Nanobody mutations against the Burkholderiales hemin receptor

The target was the hemin receptor from Burkholderiales.

Target sequence: MDQQTITLVQDSWAKVIPIAPAAGALFYANLFEADPSLKALFKGDMTQQASKLMQMINAAVAKLDDLDSLVPVLQQLGQRHSTYGVQPAHYDTVGAALLKTIEQGLGPAFTPATKEAWASVYGLIASVMMAETNAKA

Starting nanobody, numbered sequentially rather than by an antibody scheme: QVQLQESGGGLVQAGGSLRLSCAASGTIFSVIVNGWYRQAPGKQREWVAGIFRTGKIVYADFVKGRFTISRDNAKNTVFLQMNSLKPEDTAVYYCNRIYFGEDGAAYPWGKGTQVTVSS

Computed backbone of the complex, before any changes:
């Protein structure tokens, strides 16, 4: 992954961090709008779920320039989502919801270059997460 | 560059209602999100509600339909209608907003308005 892509994602994520509670709530709102059936997979306090999601995204973003450190983070995330019943086919829906959330959280700062950088990072993340799930199936 | 002024707080009996306002002065064109937060004595500030530039609205779970965030773009004002108030809602309520100015992101906060809910 090139340094420009990493820099674009890390710099833009730093702008989302101050609104992490709202961004996490927004992600689940976008996700459930896109696929209402996923709502049944999430019980209890969605504020807690959103906080946990933001922490996991933050940890992954922080390690984009160190792929050896990033892979274990992504493996944990993939295993947790499989445990929650998220299927490999859901990764496109999740990716779309994540990109929409980043766009809404960045507004005018969501340039075409930033969008492409996030799409590339998500593509790598999803590949690693699905590869671990498929290898165990 | 942007200054925020909260108003509408006060003392109210449990079950009552208050409407908070957050008026902004300065340039508003790049506002991304407006938020309401609260801080009770001895506790950390916690997020209550947000309204994004796109109109999307999100709430913390403890709101449970009791509060409504809204905005009036013509007046550069954001509101929090608080109904069915409980003593645990007692806090200083702050508004903030996120916008991108010439020097990057900015996160101004208001000075807060006290809400006290008596049992």
């Amino acid at each position: 992954m090139d340094q420009q892509t990493i820099t674009l994602v890390q710099d833009s994520w730093a702008k989302v961090i101050p609104i992490a509670p709202a961004a996490g709530a927004l992600f689940y709102a976008n996700l459930f709008e896109a696929d209402p059936s996923l709502k049944a997979l999430f019980k209890g306090d969605m504020t807690q779920q959103a906080s946990k999601l933001m922490q996991m995204i933050n940890a992954a973003v922080a390690k984009l320039d160190d792929l050896d450190s990033l892979v274990p983070v992504l493996q944990q995330l993939g295993q947790r989502h499989s445990t929650y019943g998220v299927q490999p086919a859901h990764y496109d829906t999740v990716g779309a919801a994540l990109l929409k959330t980043i766009e809404q959280g960045l507004g005018p700062a969501f340039t075409p270059a930033t969008k492409e950088a996030w799409a590339s990072v998500y593509g790598l993340i999803a590949s690693v997460m699905m590869a671990e799930t498929n290898a165990k199936a | 560059q942007v200054q925020l002024q909260e108003s509408g707080g006060g003392l109210v009996q449990a079950g009552g209602s208050l409407r908070l306002s957050c008026a902004a002065s300065g340039t508003i064109f790049s506002v991304i999100v407006n938020g309401w937060y609260r801080q009770a004595p001895g506790k950390q500030r916690e997020w209550v509600a947000g309204i994004f530039r796109t109109g999307k609205i999100v709430y913390a779970d403890f709101v449970k339909g009791r509060f409504t965030i809204s905005r009036d773009n013509a007046k550069n004002t954001v509101f929090l209608q608080m109904n069915s108030l409980k003593p645990e809602d007692t806090a200083v309520y702050y508004c903030n907003r996120i916008y991108f100015g010439e020097d990057g992101a900015a996160y101004p906060w208001g000075k807060g308005t006290q809400v006290t809910v008596s049992s």

All structures and outcomes here were predicted by a structural model, and although plausible, they were not checked by experiment.

Design 1 made the mutation F100T in the binder's CDR3 and gave a predicted gain over the starting nanobody. F100 had rested against target K15, whereas the threonine only grazed target L106 and P108. The contacts did not readily explain why giving up packing helped, though a small side chain may have fitted this part of the loop more easily than an aromatic ring. F100T was kept, and this design became the parent, the running best on which further mutations were made and against which they were judged.

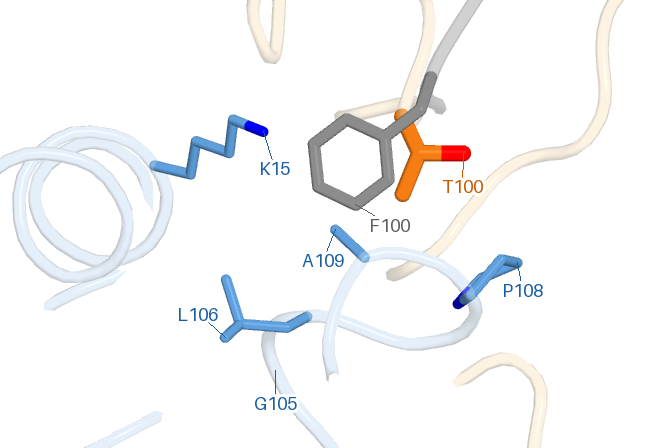
F100T beside target K15, L106 and P108, with the old side chain in gray, the new one in orange and target residues in blue. The close-ups each come from a single predicted structure, whose polar contacts are dashed; the discussion ignores those that don't recur across predictions.

Design 2, F52I in CDR2, brought a large predicted loss. In the parent, F52 lay against target I19, A22 and L26, a hydrophobic patch formed by a loop residue and the adjoining helix. With isoleucine, the binder could not be placed reliably on the target, so there were no new contacts to read. A shorter, branched side chain probably could not cover the patch as the flat ring had.

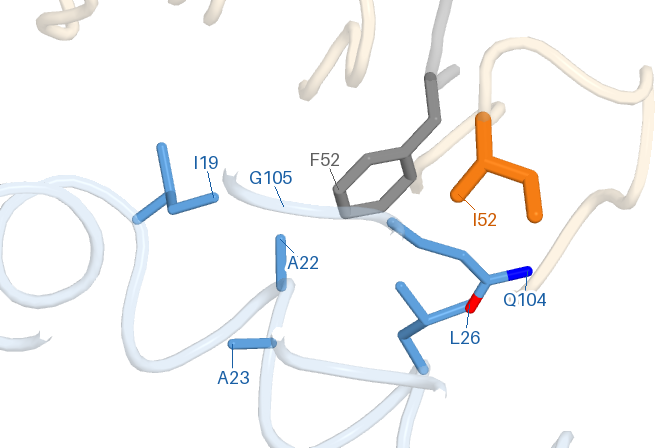
F52I with target I19, A22 and L26.

Design 3 put F52M at the same position, and the predicted loss was again large. No trustworthy binding arrangement replaced the one in which F52 met target I19, A22 and L26. Methionine is hydrophobic, unbranched and flexible, so the result suggested that the patch needed the ring's shape as well as its nonpolar character. F52 stayed.

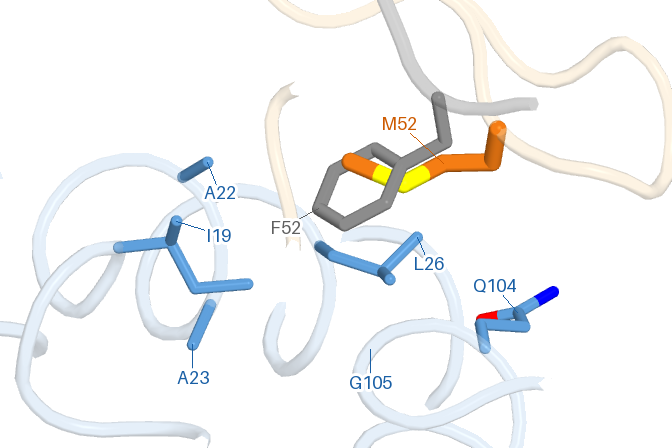
F52M with target I19, A22 and L26.

Design 4 carried I32Y in CDR1 and was dropped after a large predicted loss. I32 had sat against target G105, near the end of a helix, and the tyrosine variant had no dependable pose. Glycine lacks a side chain and lets a partner come close to the backbone, which may have left too little room for a bulky ring.

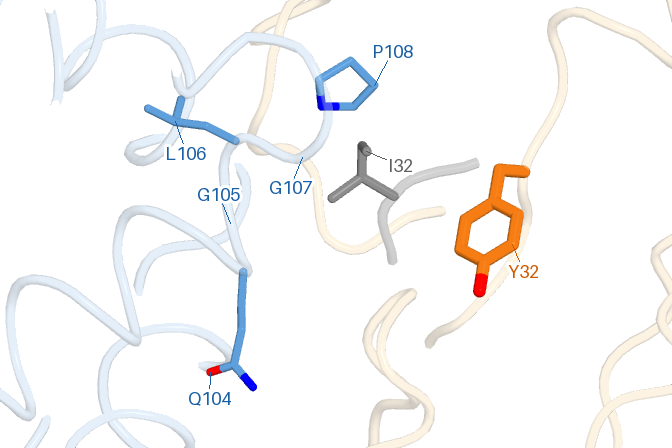
I32Y laid onto the parent's pose, near target G105, L106 and G107.

Design 5 combined K56N+V58F in CDR2, and a large predicted loss followed. In the parent, K56 lay along target L26 and formed a salt bridge with target E33, while V58 fitted against target A22, A25 and L26. The variant's placement was too uncertain to assign contacts. Asparagine lacks lysine's reach and charge, and phenylalanine could have crowded the helix face, so either mutation or both may have been responsible. Neither was kept.

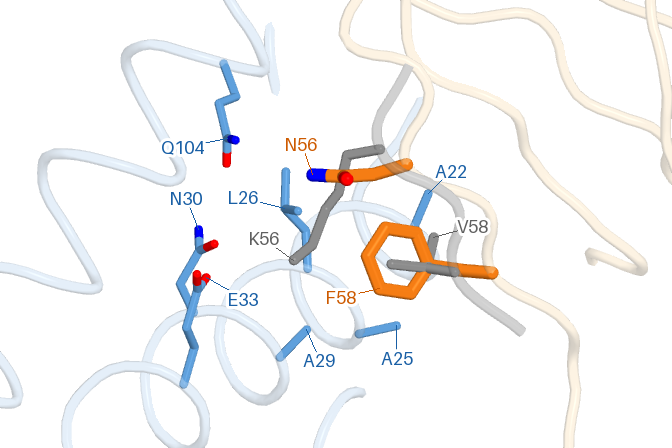
K56N+V58F with target A22, A25, L26 and E33.

Design 6, F52W, also came out as a large predicted loss. The packing of F52 on target I19, A22 and L26 gave way to a complex that could not be modelled with confidence. Aromatic character was evidently not enough, and the larger indole may have exceeded the space available. The parent kept its phenylalanine.

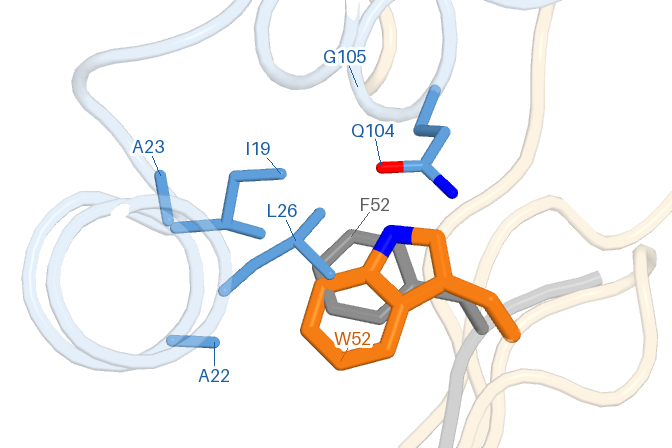
F52W with target I19, A22, L26 and Q104.

Design 7 paired F52I+K56I and was set aside with a large predicted loss. It removed both the ring on the target's hydrophobic patch and the charge that had paired with target E33, and no reliable pose emerged. Because F52I had already been very costly alone, this result said little about K56I.

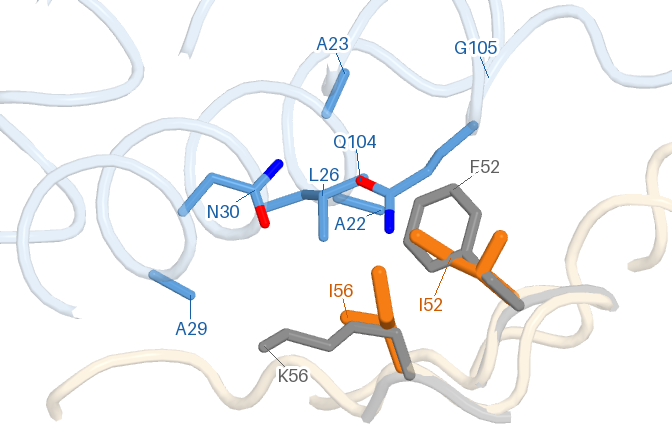
F52I+K56I laid onto the parent's pose, near target A22, L26 and A29.

Design 8 introduced T54D in CDR2 and produced a large predicted gain. T54 had only brushed target Q104, but D54 formed a hydrogen bond with it. A carboxylate is a good acceptor for a glutamine's amide hydrogens, and this pairing was the likely source of the improvement. The design became the parent, now carrying T54D+F100T.

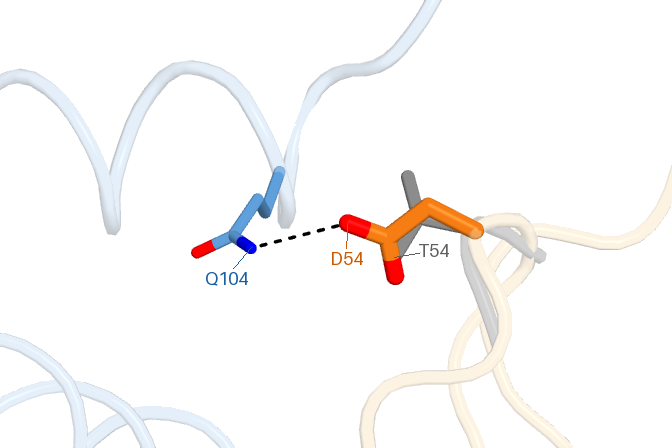
T54D with target Q104.

Design 9 changed that residue again, D54L, at a large predicted loss. Leucine could not keep the hydrogen bond to target Q104 and found no consistent contact of its own. The neighbouring binder residue R53 also stopped packing against target P108. The site appeared to call for a polar partner rather than added hydrophobic surface, and D54 was retained.

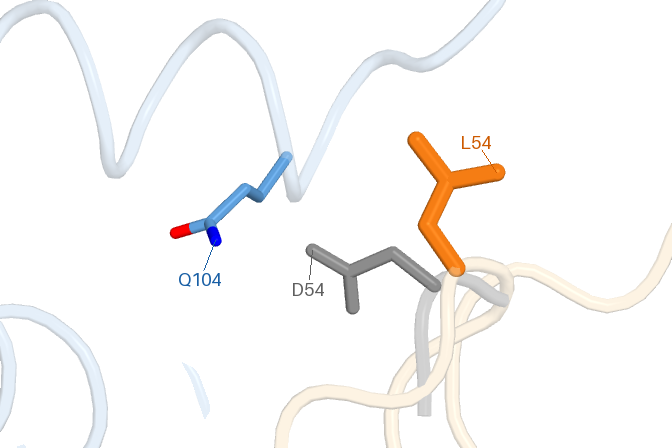
D54L with target Q104.

Design 10 joined I32N+I98Y, in CDR1 and CDR3, for a predicted gain. Where I32 had simply leaned on target G105, N32 hydrogen-bonded to the backbone of target G105 and L106. Y98 preserved the packing that I98 had made on target I19 and added a hydrogen bond to the backbone of target K15. Elsewhere, binder F52 came against target Q104, and binder T100 gained a hydrogen bond to the backbone of target L106.

Backbone carbonyls at the end of a helix often lack partners, which could have suited asparagine's amide, while tyrosine offered both a ring for packing and a polar tip. The mutations came together, so neither could be credited alone. Both were carried forward into the new parent.

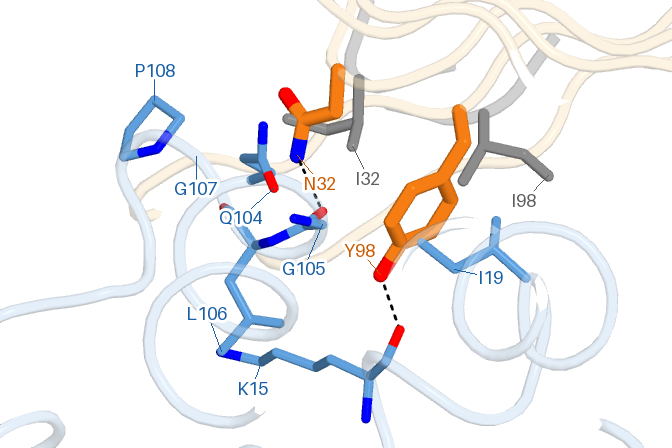
I32N+I98Y with target K15, I19, G105 and L106.

Design 11, V33L+A106G, left the prediction essentially unchanged. In this parent, V33 in CDR1 made only glancing contact with target I19. The longer leucine packed against that residue, and binder Y107 now did so too. Binder position 106, in CDR3, had no lasting contact with the target as either alanine or glycine. The added packing brought no clear benefit, and the parent stood.

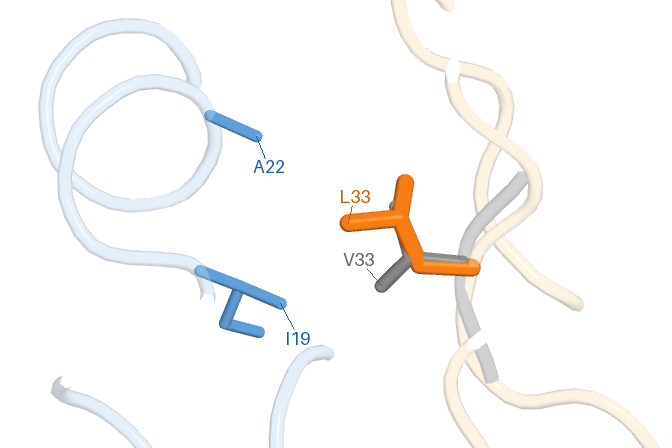
V33L with target I19 and A22.

Design 12 made D54N and showed a predicted loss. The hydrogen bond from D54 to target Q104 faded to a marginal contact, and new packing of binder T100 on target L106 did not compensate. Asparagine is almost the same size as aspartate and can also form hydrogen bonds, so the charged, stronger acceptor seemed to matter. That reading also fitted the poorer results with threonine and leucine. D54 stayed.

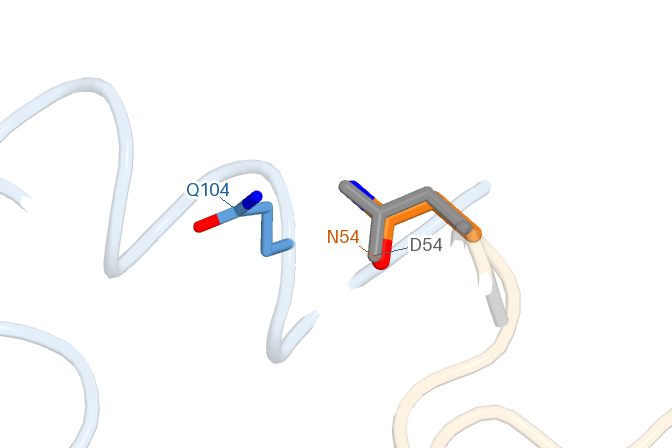
D54N with target Q104.

Design 13 took V33L alone and was predicted to be about level with the parent. L33 reached target I19 and A22, where valine had only skimmed I19. Binder T100 gained packing on target L106, while binder Y107 lost its contact with target P18. These shifts may have offset one another or simply mattered little. The mutation was not adopted.

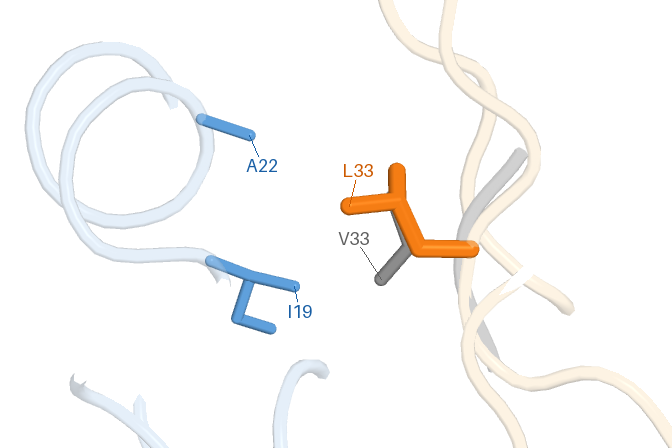
V33L with target I19 and A22.

Design 14 carried T100I+Y107D in CDR3, with neither a clear predicted gain nor a loss. I100 traded threonine's hydrogen bond to the backbone of target L106 for packing against target K15, L106 and A109. D107 gave up the tyrosine's contact with target P18 and made no stable replacement, while binder F52 picked up target G105. Both positions may have been tolerant, but a benefit at one could also have hidden a cost at the other. The parent was unchanged.

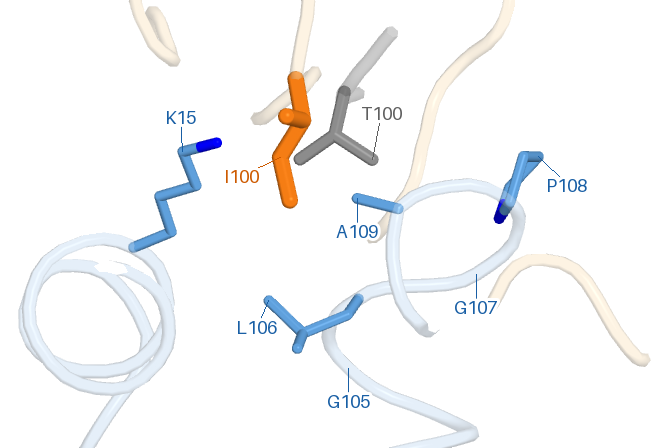
T100I with target K15, L106 and A109.

Design 15, R53K in CDR2, made no appreciable predicted difference. R53 was only just in touch with target P108 in this parent, and lysine made no persistent contact. That light contact probably contributed little, although the swap preserved the positive charge and so did not test its role. R53 remained.

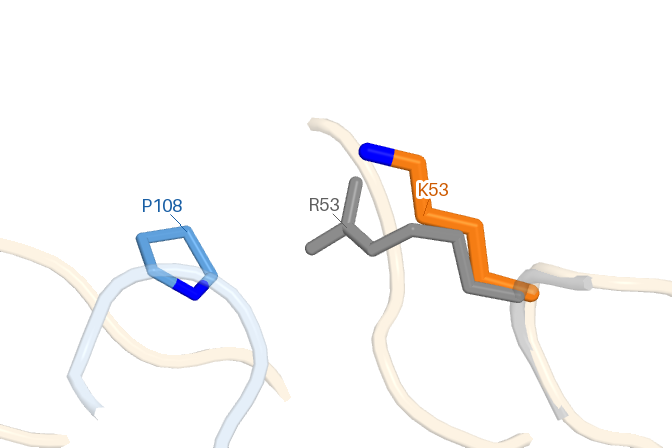
R53K with target P108.

Design 16 introduced N32H and resulted in a predicted loss. Histidine lay against target G107 and P108 instead of hydrogen-bonding to the backbone of target G105 and L106. Binder T100 gained packing on target L106, and binder Y107 came away from target P18. Together with the earlier tyrosine result, this suggested that rings fitted poorly here and that the compact amide was better placed to meet the backbone. N32 was kept.

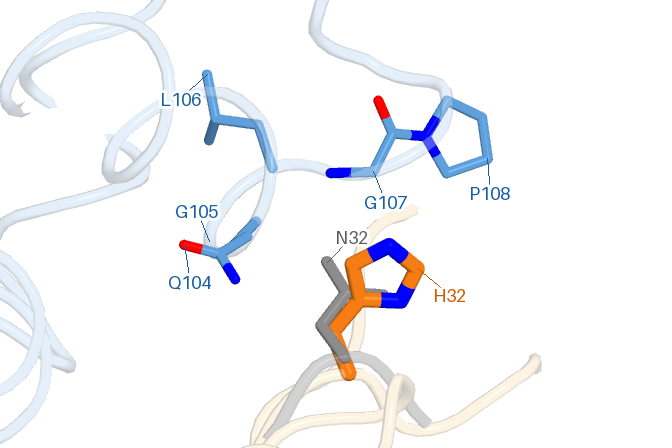
N32H with target G105, L106, G107 and P108.

The best design overall was design 10, which carried I32N+T54D+I98Y+F100T. It represented a large predicted gain over the starting nanobody, and its interface was modelled with confidence.

Final sequence: QVQLQESGGGLVQAGGSLRLSCAASGTIFSVNVNGWYRQAPGKQREWVAGIFRDGKIVYADFVKGRFTISRDNAKNTVFLQMNSLKPEDTAVYYCNRYYTGEDGAAYPWGKGTQVTVSS

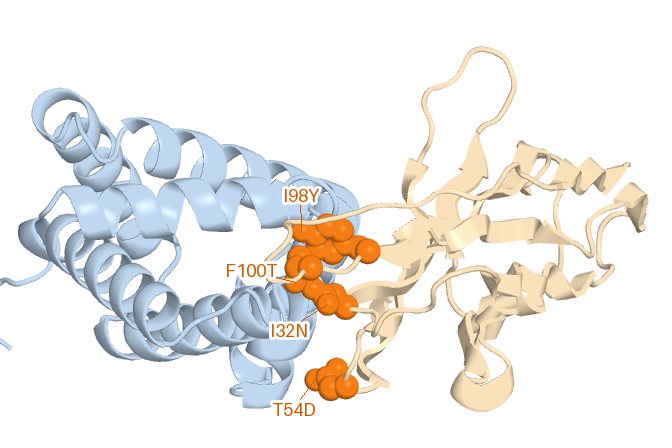
The whole final complex, with the target in pale blue, the binder in pale orange and the side chains that differ from the start as orange spheres.

The predictions favored a binder that covered the target's hydrophobic helix face with closely fitted side chains. Binder F52 lay on target A22, L26 and Q104, and phenylalanine was strongly preferred there over isoleucine, methionine and tryptophan. Binder V58 covered target A22, A25 and L26, while the long, positive K56 crossed target L26 and paired with target E33, although these two were only changed in combinations. In the binder's framework, W47 met target P21, A22 and A25, and D61 hydrogen-bonded to the backbone of target M46 and T47 despite the nearby like charge of target D45. Neither framework position was varied, so their preferences remained unknown.

Around that core, the predictions favored well-placed hydrogen bonds. The clearest case was aspartate at binder position 54, facing target Q104. A small amide at 32 and a tyrosine at 98 were favored as a pair, reaching the target backbone at G105 and L106 and at K15, respectively. At binder position 100, threonine was preferred to phenylalanine, and isoleucine was tolerated alongside Y107D. Leucine at 33 and lysine at 53 offered no predicted advantage. The changes to avoid in the binder, by these predictions, were replacing F52, putting a ring at 32, removing the carboxylate at 54, and combining a short neutral residue at 56 with a bulky one at 58.